Client: The target is a HicB family antitoxin from Mailhella, part of a type II toxin-antitoxin system. Its site mixes greasy side chains with charged ones, mostly acidic, across helices and loops. How does a binder cover the first kind without stranding the second?

Consultant: We can examine that change by change. All the structures and binding effects here are computed estimates, and only experiments could confirm them.

Client: The target sequence is: MMQHYFAAFCPESDGRYTVFFPDLPDLRTSGNDIDDAMTMARNVLKHHLEHMSRQGENLPVPSAIEEARFKAVLLYEKLSVMPDGEVLFPLIPAPDMDKTPMSISVSLPRNALTALDRKAALAGMTRDGYITAMALE

The starting minibinder, 78 residues long, is: SEKEAKKKIELLRKILERAKKRFKKQIKEVIENKDKYTEEEVKEKLERLERRYRLFKQFIEEPIAHLKRKIEEEKKKQ

Co-folded model of the target and the binder:
């Protein structure tokens, strides 16, 4: 099941954003602008949750917006900073951790399928394994 | 619970009081060091400090308002 976590985007005087996650208080990043901050937030959340999953750690239950705001205030106080603009709370999608296999049917040109199978063989993978690796890259 | 919500409100109020004290200290420091800056730089520093405090105050007051409404709604269900 795909989860979403609120991030807190904290504007800085130079137009950059400090990014933290109220439910994952040790997870921080930054972005040069809002689009970069969004990209960074998605990437660090993905990698952090994937690491927690590999370690067998339970993922935190995502907070609703009001609890996220409360936790964000606590984090700001702990960091002894004041926002230089309105703090934004975008909802960041977490990666889908469901590994349940599903069968699909596709039609490919013969030359594309031949190339796909050759690439999978060179990588030491099955067709399914190669497709999976490329999709999750 | 109503008890947990009241604890959160009290914590948020303490944070706001500390922020108010920091803001007053920062204002005093700018004024005491005004000779190191132009008059325009001092004005900009003071305006930025006031804006930052106002934004942080609002940032704290929003959760307080929500928690108060939640407590009021819990009492109506009783």
């Amino acid at each position: 099941m795909m989860q979403h976590y609120f991030a807190a985007f904290c504007p800085e005087s130079d137009g950059r954003y400090t990014v933290f996650f109220p439910d994952l208080p040790d997870l921080r990043t930054s972005g040069n602008d809002i689009d970069d901050a969004m990209t960074m937030a998605r990437n660090v959340l993905k990698h952090h949750l994937e690491h927690m999953s590999r370690q067998g750690e339970n993922l935190p239950v995502p907070s609703a917006i009001e609890e996220a705001r409360f936790k964000a205030v606590l984090l700001y106080e702990k960091l002894s900073v004041m926002p230089d603009g309105e703090v934004l709370f975008p909802l960041i999608p977490a990666p889908d951790m469901d590994k349940t296999p599903m069968s699909i049917s596709v039609s490919l040109p013969r030359n594309a399928l031949t190339a796909l199978d050759r690439k999978a063989a060179l990588a030491g993978m099955t067709r399914d394994g190669y497709i999976t690796a490329m999709a999750l890259e | 619970s109503e008890k947990e919500a009241k604890k959160k409100i009290e914590l948020l109020r303490k944070i706001l009081e500390r922020a108010k004290k920091r803001f007053k200290k920062q204002i005093k420091e700018v004024i005491e060091n005004k000779d190191k800056y132009t008059e325009e730089e001092v004005k900009e520093k003071l305006e930025r400090l006031e804006r930052r405090y106002r934004l942080f105050k609002q940032f704290i007051e929003e959760p307080i308002a929500h928690l108060k409404r939640k407590i009021e709604e819990e009492k109506k269900k009783q």

Consultant: It presents two helices. The first lays L11, L12 and I15 against target F70, V73, L74 and E77. The second sets F56 and F59 around target Y76, with arginines reaching target D84. Each change is made in the binder and judged against the working design, the best so far.

Client: Does I15K/R22Y improve complementarity with the target?

Consultant: No, predicted binding worsens greatly. Binder I15 rests on target V73 and E77; lysine keeps V73, touches L74 and hydrogen-bonds to the Y76 backbone. Tyrosine at 22 trades a salt bridge to target E77 for packing on L79 and S80. Binder R18 loses its bridge to E77 too, and leaving that acid unpaired may be the cost.

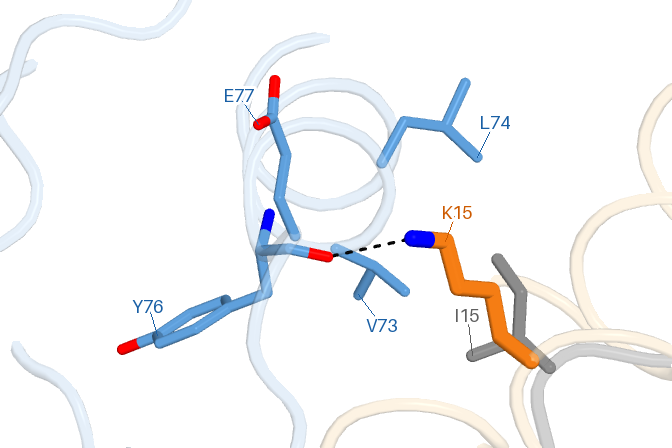
I15K is shown with target V73, L74, Y76 and E77, with the old side chain gray, the new one orange and target residues blue. Only one of the repeated predictions is pictured each time, with dashes for its possible hydrogen bonds; a bond that most other predictions lack is treated as absent in the text.

Client: Is L11A/F59Y expected to increase affinity?

Consultant: No, a decrease is expected. Alanine gives up the contact with target L74. Tyrosine at 59 leaves target A72, V73, Y76 and F89 for the loop, hydrogen-bonding to the G85 and V87 backbones. Binder E62 and P63 also lose target R69. The new hydrogen bonds apparently cannot repay those losses.

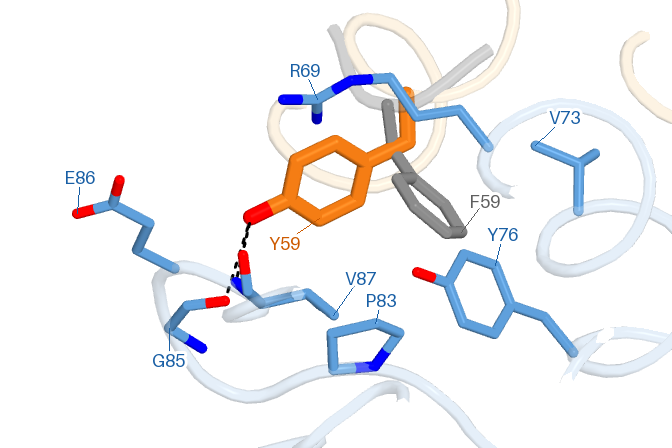
F59Y is shown with target R69, V73, Y76 and loop residues including G85 and V87.

Client: True or false: P63V would boost affinity.

Consultant: True, predicted affinity goes up. Proline in the second helix touches only target R69, while valine also reaches F70. Valine restores a backbone amide hydrogen too, which may steady the helix. The gain comes despite binder R22 and R48 losing salt bridges, and P63V enters the working design.

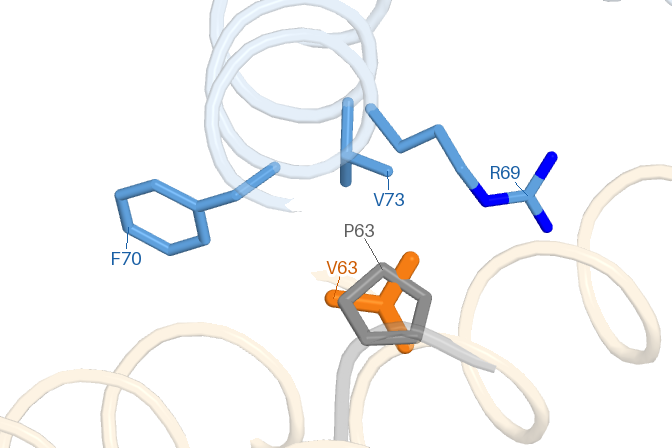
P63V is shown with target R69, F70 and V73.

Client: Categorise F56Y: affinity-enhancing, affinity-reducing or affinity-neutral.

Consultant: Affinity-neutral, by prediction. Either ring lies against target Y76 and M82. Tyrosine adds P83, and binder R22 regains target E77, but the hydroxyl finds no hydrogen-bond partner on the target. F56 stays.

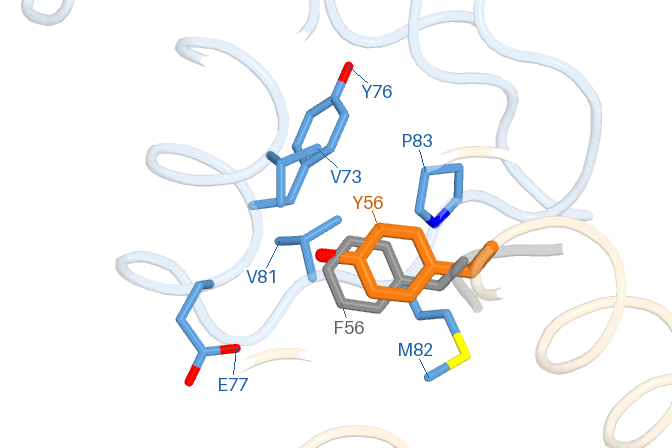
F56Y is shown with nearby target residues including Y76, M82 and P83.

Client: I15V/F59L: keep or toss, binding-wise?

Consultant: Keep; modelled binding improves. Valine at 15 retains target E77 but releases V73. Leucine at 59 holds target R69, V73 and F89, dropping A72 and Y76. Meanwhile binder F56 gains target V73, and binder R48 bridges to target D84 again. Smaller hydrophobic side chains may let the helices settle better, though neither change can take sole credit. Both carry forward.

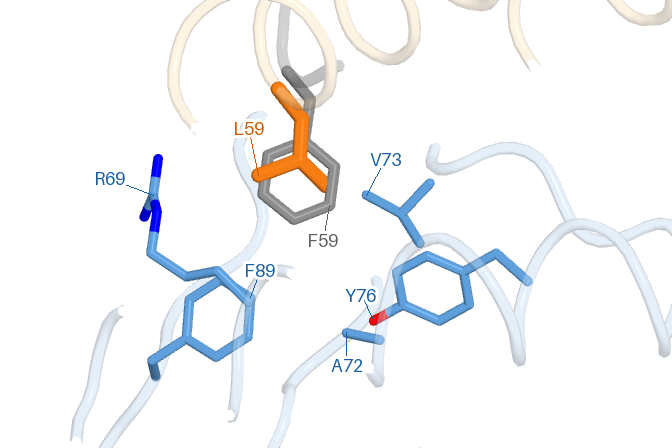
F59L is shown with target R69, A72, V73, Y76 and F89.

Client: Does K8L/Y53F/I60V improve the fit?

Consultant: No, computed binding worsens. Leucine at 8 still packs against target F70 but cannot replace lysine's salt bridge to E67. Position 53 now only grazes target M82, while 60 keeps V73. Binder L12 also loses target V73, and binder F56 loses target Y76 and M82, so both charge pairing and packing may suffer.

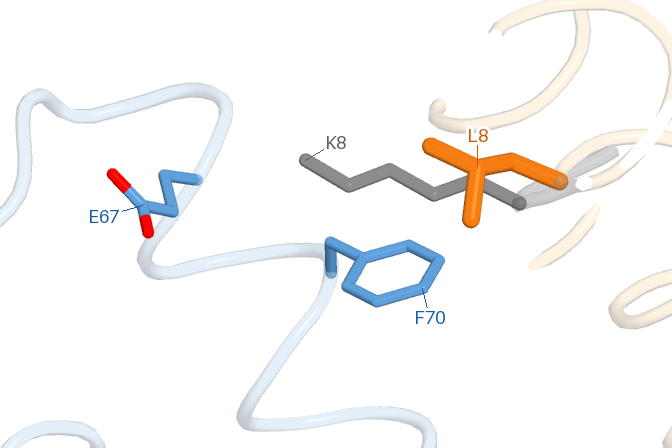
K8L is shown with target E67 and F70.

Client: Should we expect higher affinity from R52A/L59F/E62S?

Consultant: No, lower affinity is expected. Alanine at 52 still touches target M82 but loses arginine's hydrogen bond to that backbone and its contact with D84. Serine at 62 turns the salt bridge with target R69 into a hydrogen bond, and binder R48 lets go of target D84. Phenylalanine at 59 regains target Y76, seemingly too little compensation.

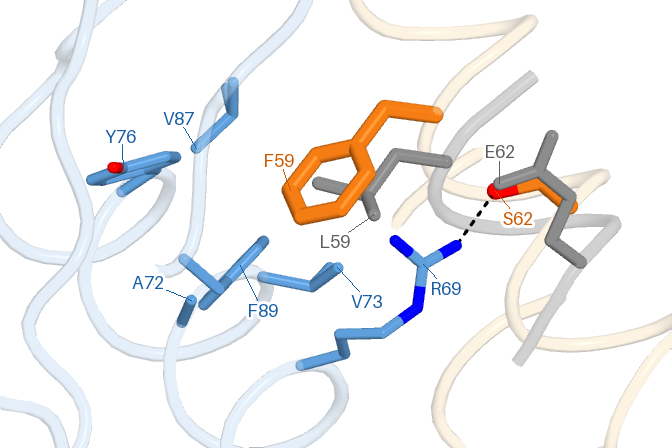
L59F and E62S are shown with target residues including R69, V73, Y76 and F89.

Client: True or false: R52K would raise affinity.

Consultant: False; predicted affinity stays about level. Lysine loses the backbone hydrogen bond to target M82 but lies along M82, P83 and D84. A long, positive side chain seems sufficient beside this acidic loop. The working design retains R52.

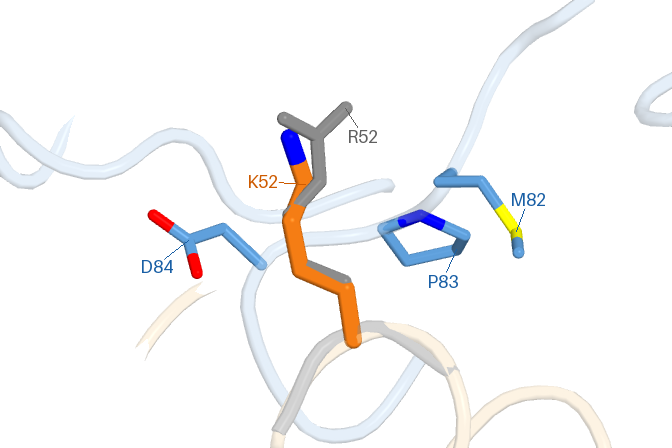
R52K is shown with target M82, P83 and D84.

Client: How would you categorise K8G/V15T/E62D?

Consultant: Strongly affinity-reducing, in the prediction. Glycine loses the bridge to target E67 and nearly all contact with F70, and may loosen the first helix. Threonine touches target E77 as valine does. Aspartate at 62 keeps its charge but loses target R69, probably for lack of reach. Binder R22 regains target E77 without rescuing the design.

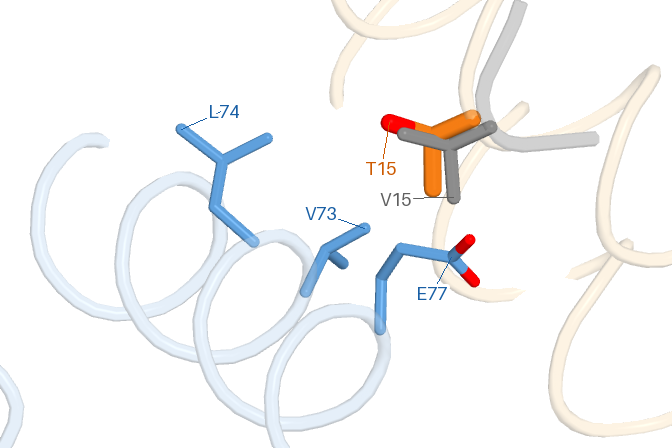
V15T is shown with target V73, L74 and E77.

Client: Keep or toss H66Y?

Consultant: Either, since modelled binding is essentially unaffected. Histidine and tyrosine both lean on target E66, so the larger ring adds no partner. The working design stays as it is.

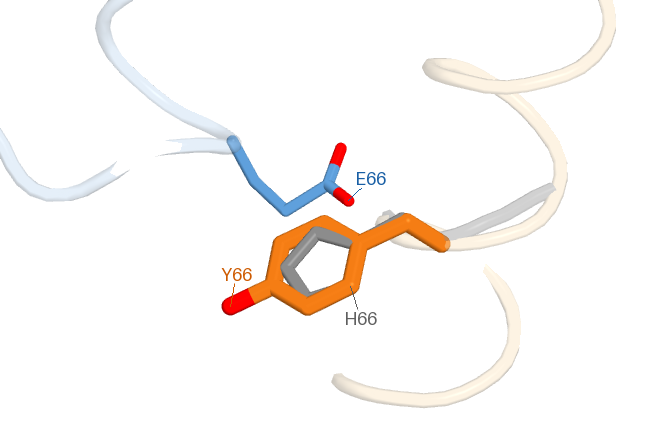
H66Y is shown with target E66.

Client: Does K8D/R48A/Y53K make the surfaces more complementary?

Consultant: No, predicted binding worsens. Aspartate at 8 keeps target F70 but puts an acid where lysine paired with E67. Alanine at 48 forfeits the bridge to target D84. Lysine at 53 leaves target M82, although binder F23 picks it up, and binder F56 loses target V73. Removing partners from two target acids is a plausible cause.

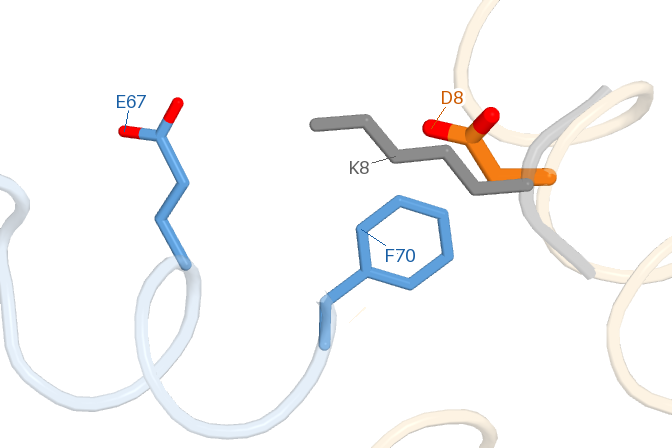
K8D is shown with target E67 and F70.

Client: Is an affinity increase expected from F56L/E62K?

Consultant: No, a decrease is expected. Phenylalanine at 56 spans target V73, Y76 and M82, whereas leucine reaches only M82. Lysine at 62 replaces the salt bridge to target R69 with a like charge close by. Lost packing and repulsion could each contribute.

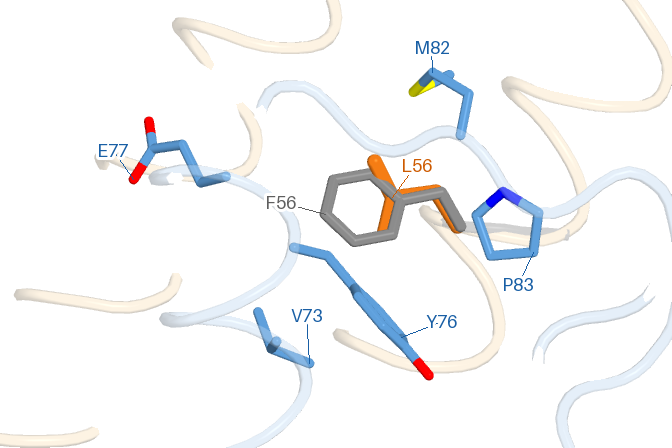
F56L is shown with target V73, Y76, E77, M82 and P83.

Client: True or false: K8V/R51K/R52W would strengthen binding.

Consultant: False; predicted affinity drops sharply. In the working design, K8 pairs with target E67, R51 grips target D84 by both side chain and backbone, and R52 hydrogen-bonds to target M82. The new design has no reliable placement on the target, so its contacts cannot tell us which change is responsible.

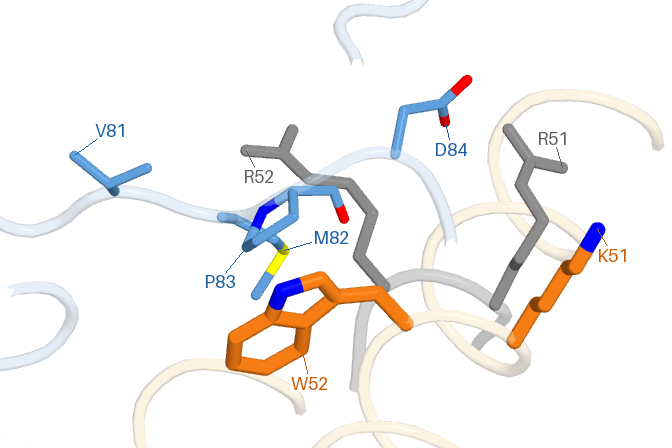
R52W and R51K are shown with target V81, M82, P83 and D84.

Client: Which category fits R51N/R52A/L59R?

Consultant: Affinity-reducing, by a large computed margin. Asparagine at 51 loses target D84, and alanine at 52 merely brushes M82 and P83. Arginine at 59 abandons target R69, V73 and F89, scarcely reaching E86 and V87. Binder E62 loses its bridge too. The design probably sacrifices its hold on the loop while putting charge where a greasy side chain fits.

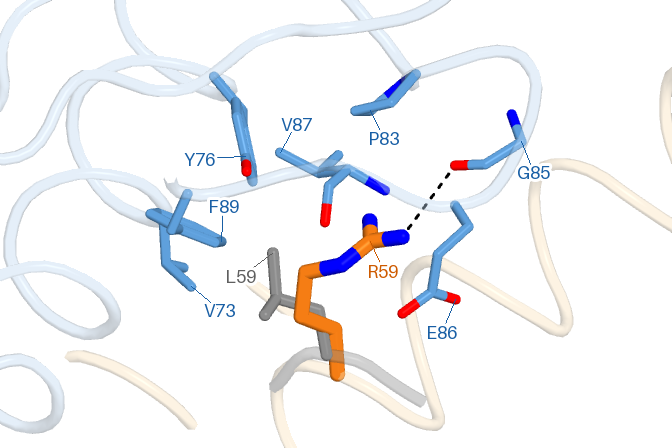
L59R is shown with target residues including V73, E86, V87 and F89.

Client: V15L/R52K: keep or toss?

Consultant: Toss; modelled binding worsens. Leucine touches target E77 like valine, and lysine stays against target M82 and D84 without the backbone hydrogen bond. Binder R22 gains a bridge to target E77, while binder E62 loses its bridge to target R69. Since R52K alone is about neutral, suspicion falls on the bulkier leucine or the combination.

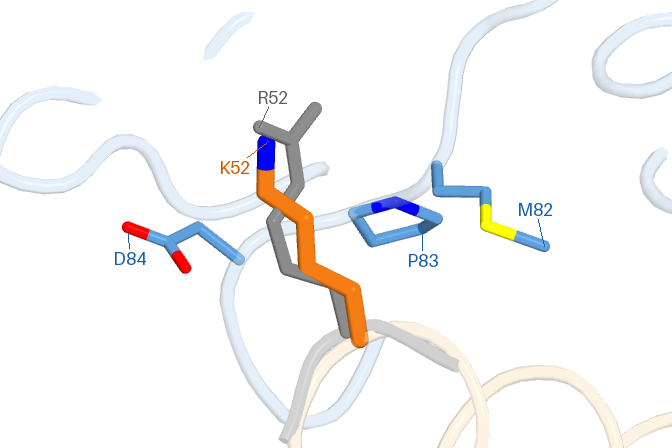
R52K is shown with target M82, P83 and D84.

Client: Does K36L improve complementarity?

Consultant: No, predicted binding is about unchanged. This position in the first helix makes no lasting contact with the target as either lysine or leucine, so K36 remains.

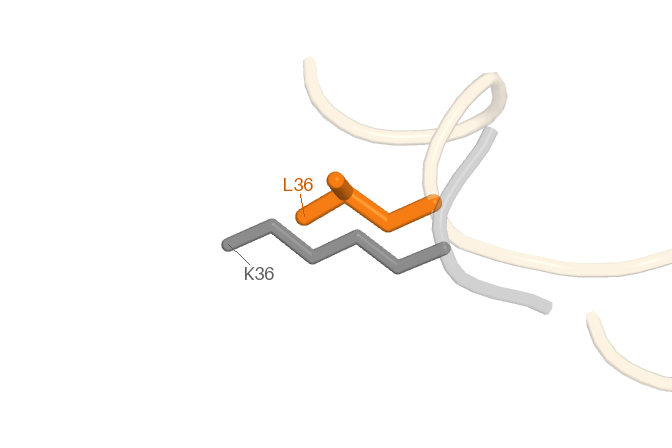
K36L is shown, with no target residue near enough to draw.

Client: Is K14Q/L55S/H66Y expected to increase affinity?

Consultant: Yes, an increase is expected. Serine at 55 keeps leucine's contact with target G85 and adds a hydrogen bond to its backbone, while binder F56 gains target P83. Position 14 stays clear of the target, and binder 66 still rests on target E66. With H66Y about neutral alone, a small polar residue fitting the loop is the likeliest explanation, though L55S is never tested separately. All three carry forward.

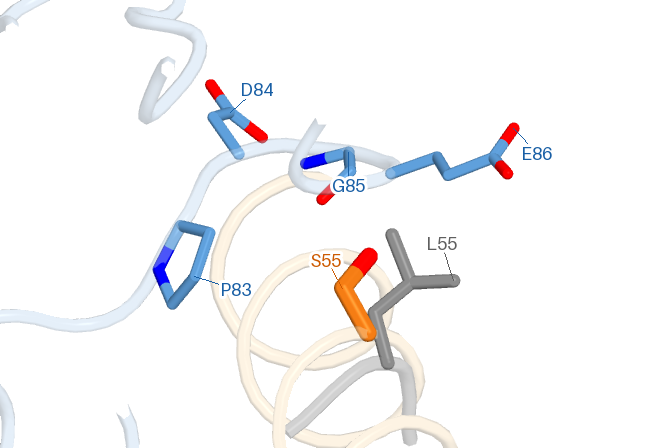
L55S is shown with target P83, D84, G85 and E86.

Client: Which design comes out best overall?

Consultant: That one, with K14Q/I15V/L55S/F59L/P63V/H66Y relative to the start. Its predicted binding is far better than the starting design's, and its interface is modelled with confidence.

Its sequence is: SEKEAKKKIELLRQVLERAKKRFKKQIKEVIENKDKYTEEEVKEKLERLERRYRSFKQLIEEVIAYLKRKIEEEKKKQ

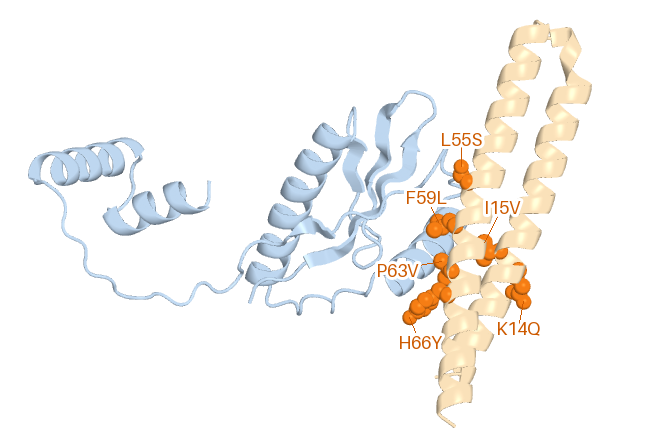
The final complex is shown with the target pale blue, the binder pale orange and side chains that differ from the start as orange spheres.

Client: So what does this target want from a binder?

Consultant: The predictions favor a hydrophobic centre with matched charges around it. Binder L11, L12, V15, L59, I60 and V63 supply aliphatic packing over target R69, F70, V73, L74, E77 and F89, and valine in place of proline at 63 is the one gain traced to a single change. Position 56 suits an aromatic ring against target Y76 and M82.

Around that centre, they favor binder K8 for target E67, R18 for target E77, R51 and either arginine or lysine at 52 for target D84, and glutamate at 62 for target R69. Serine at 55 appears to suit the backbone of target G85, while binder positions 36 and 66 tolerate the swaps tried.

They disfavor designs that strip the positive charge from 8, 51 or 52, shorten or reverse the acid at 62, shrink 11 or 56, or put charge at 15 or 59. Those warnings come from combined changes, so the cost at any one position remains an inference.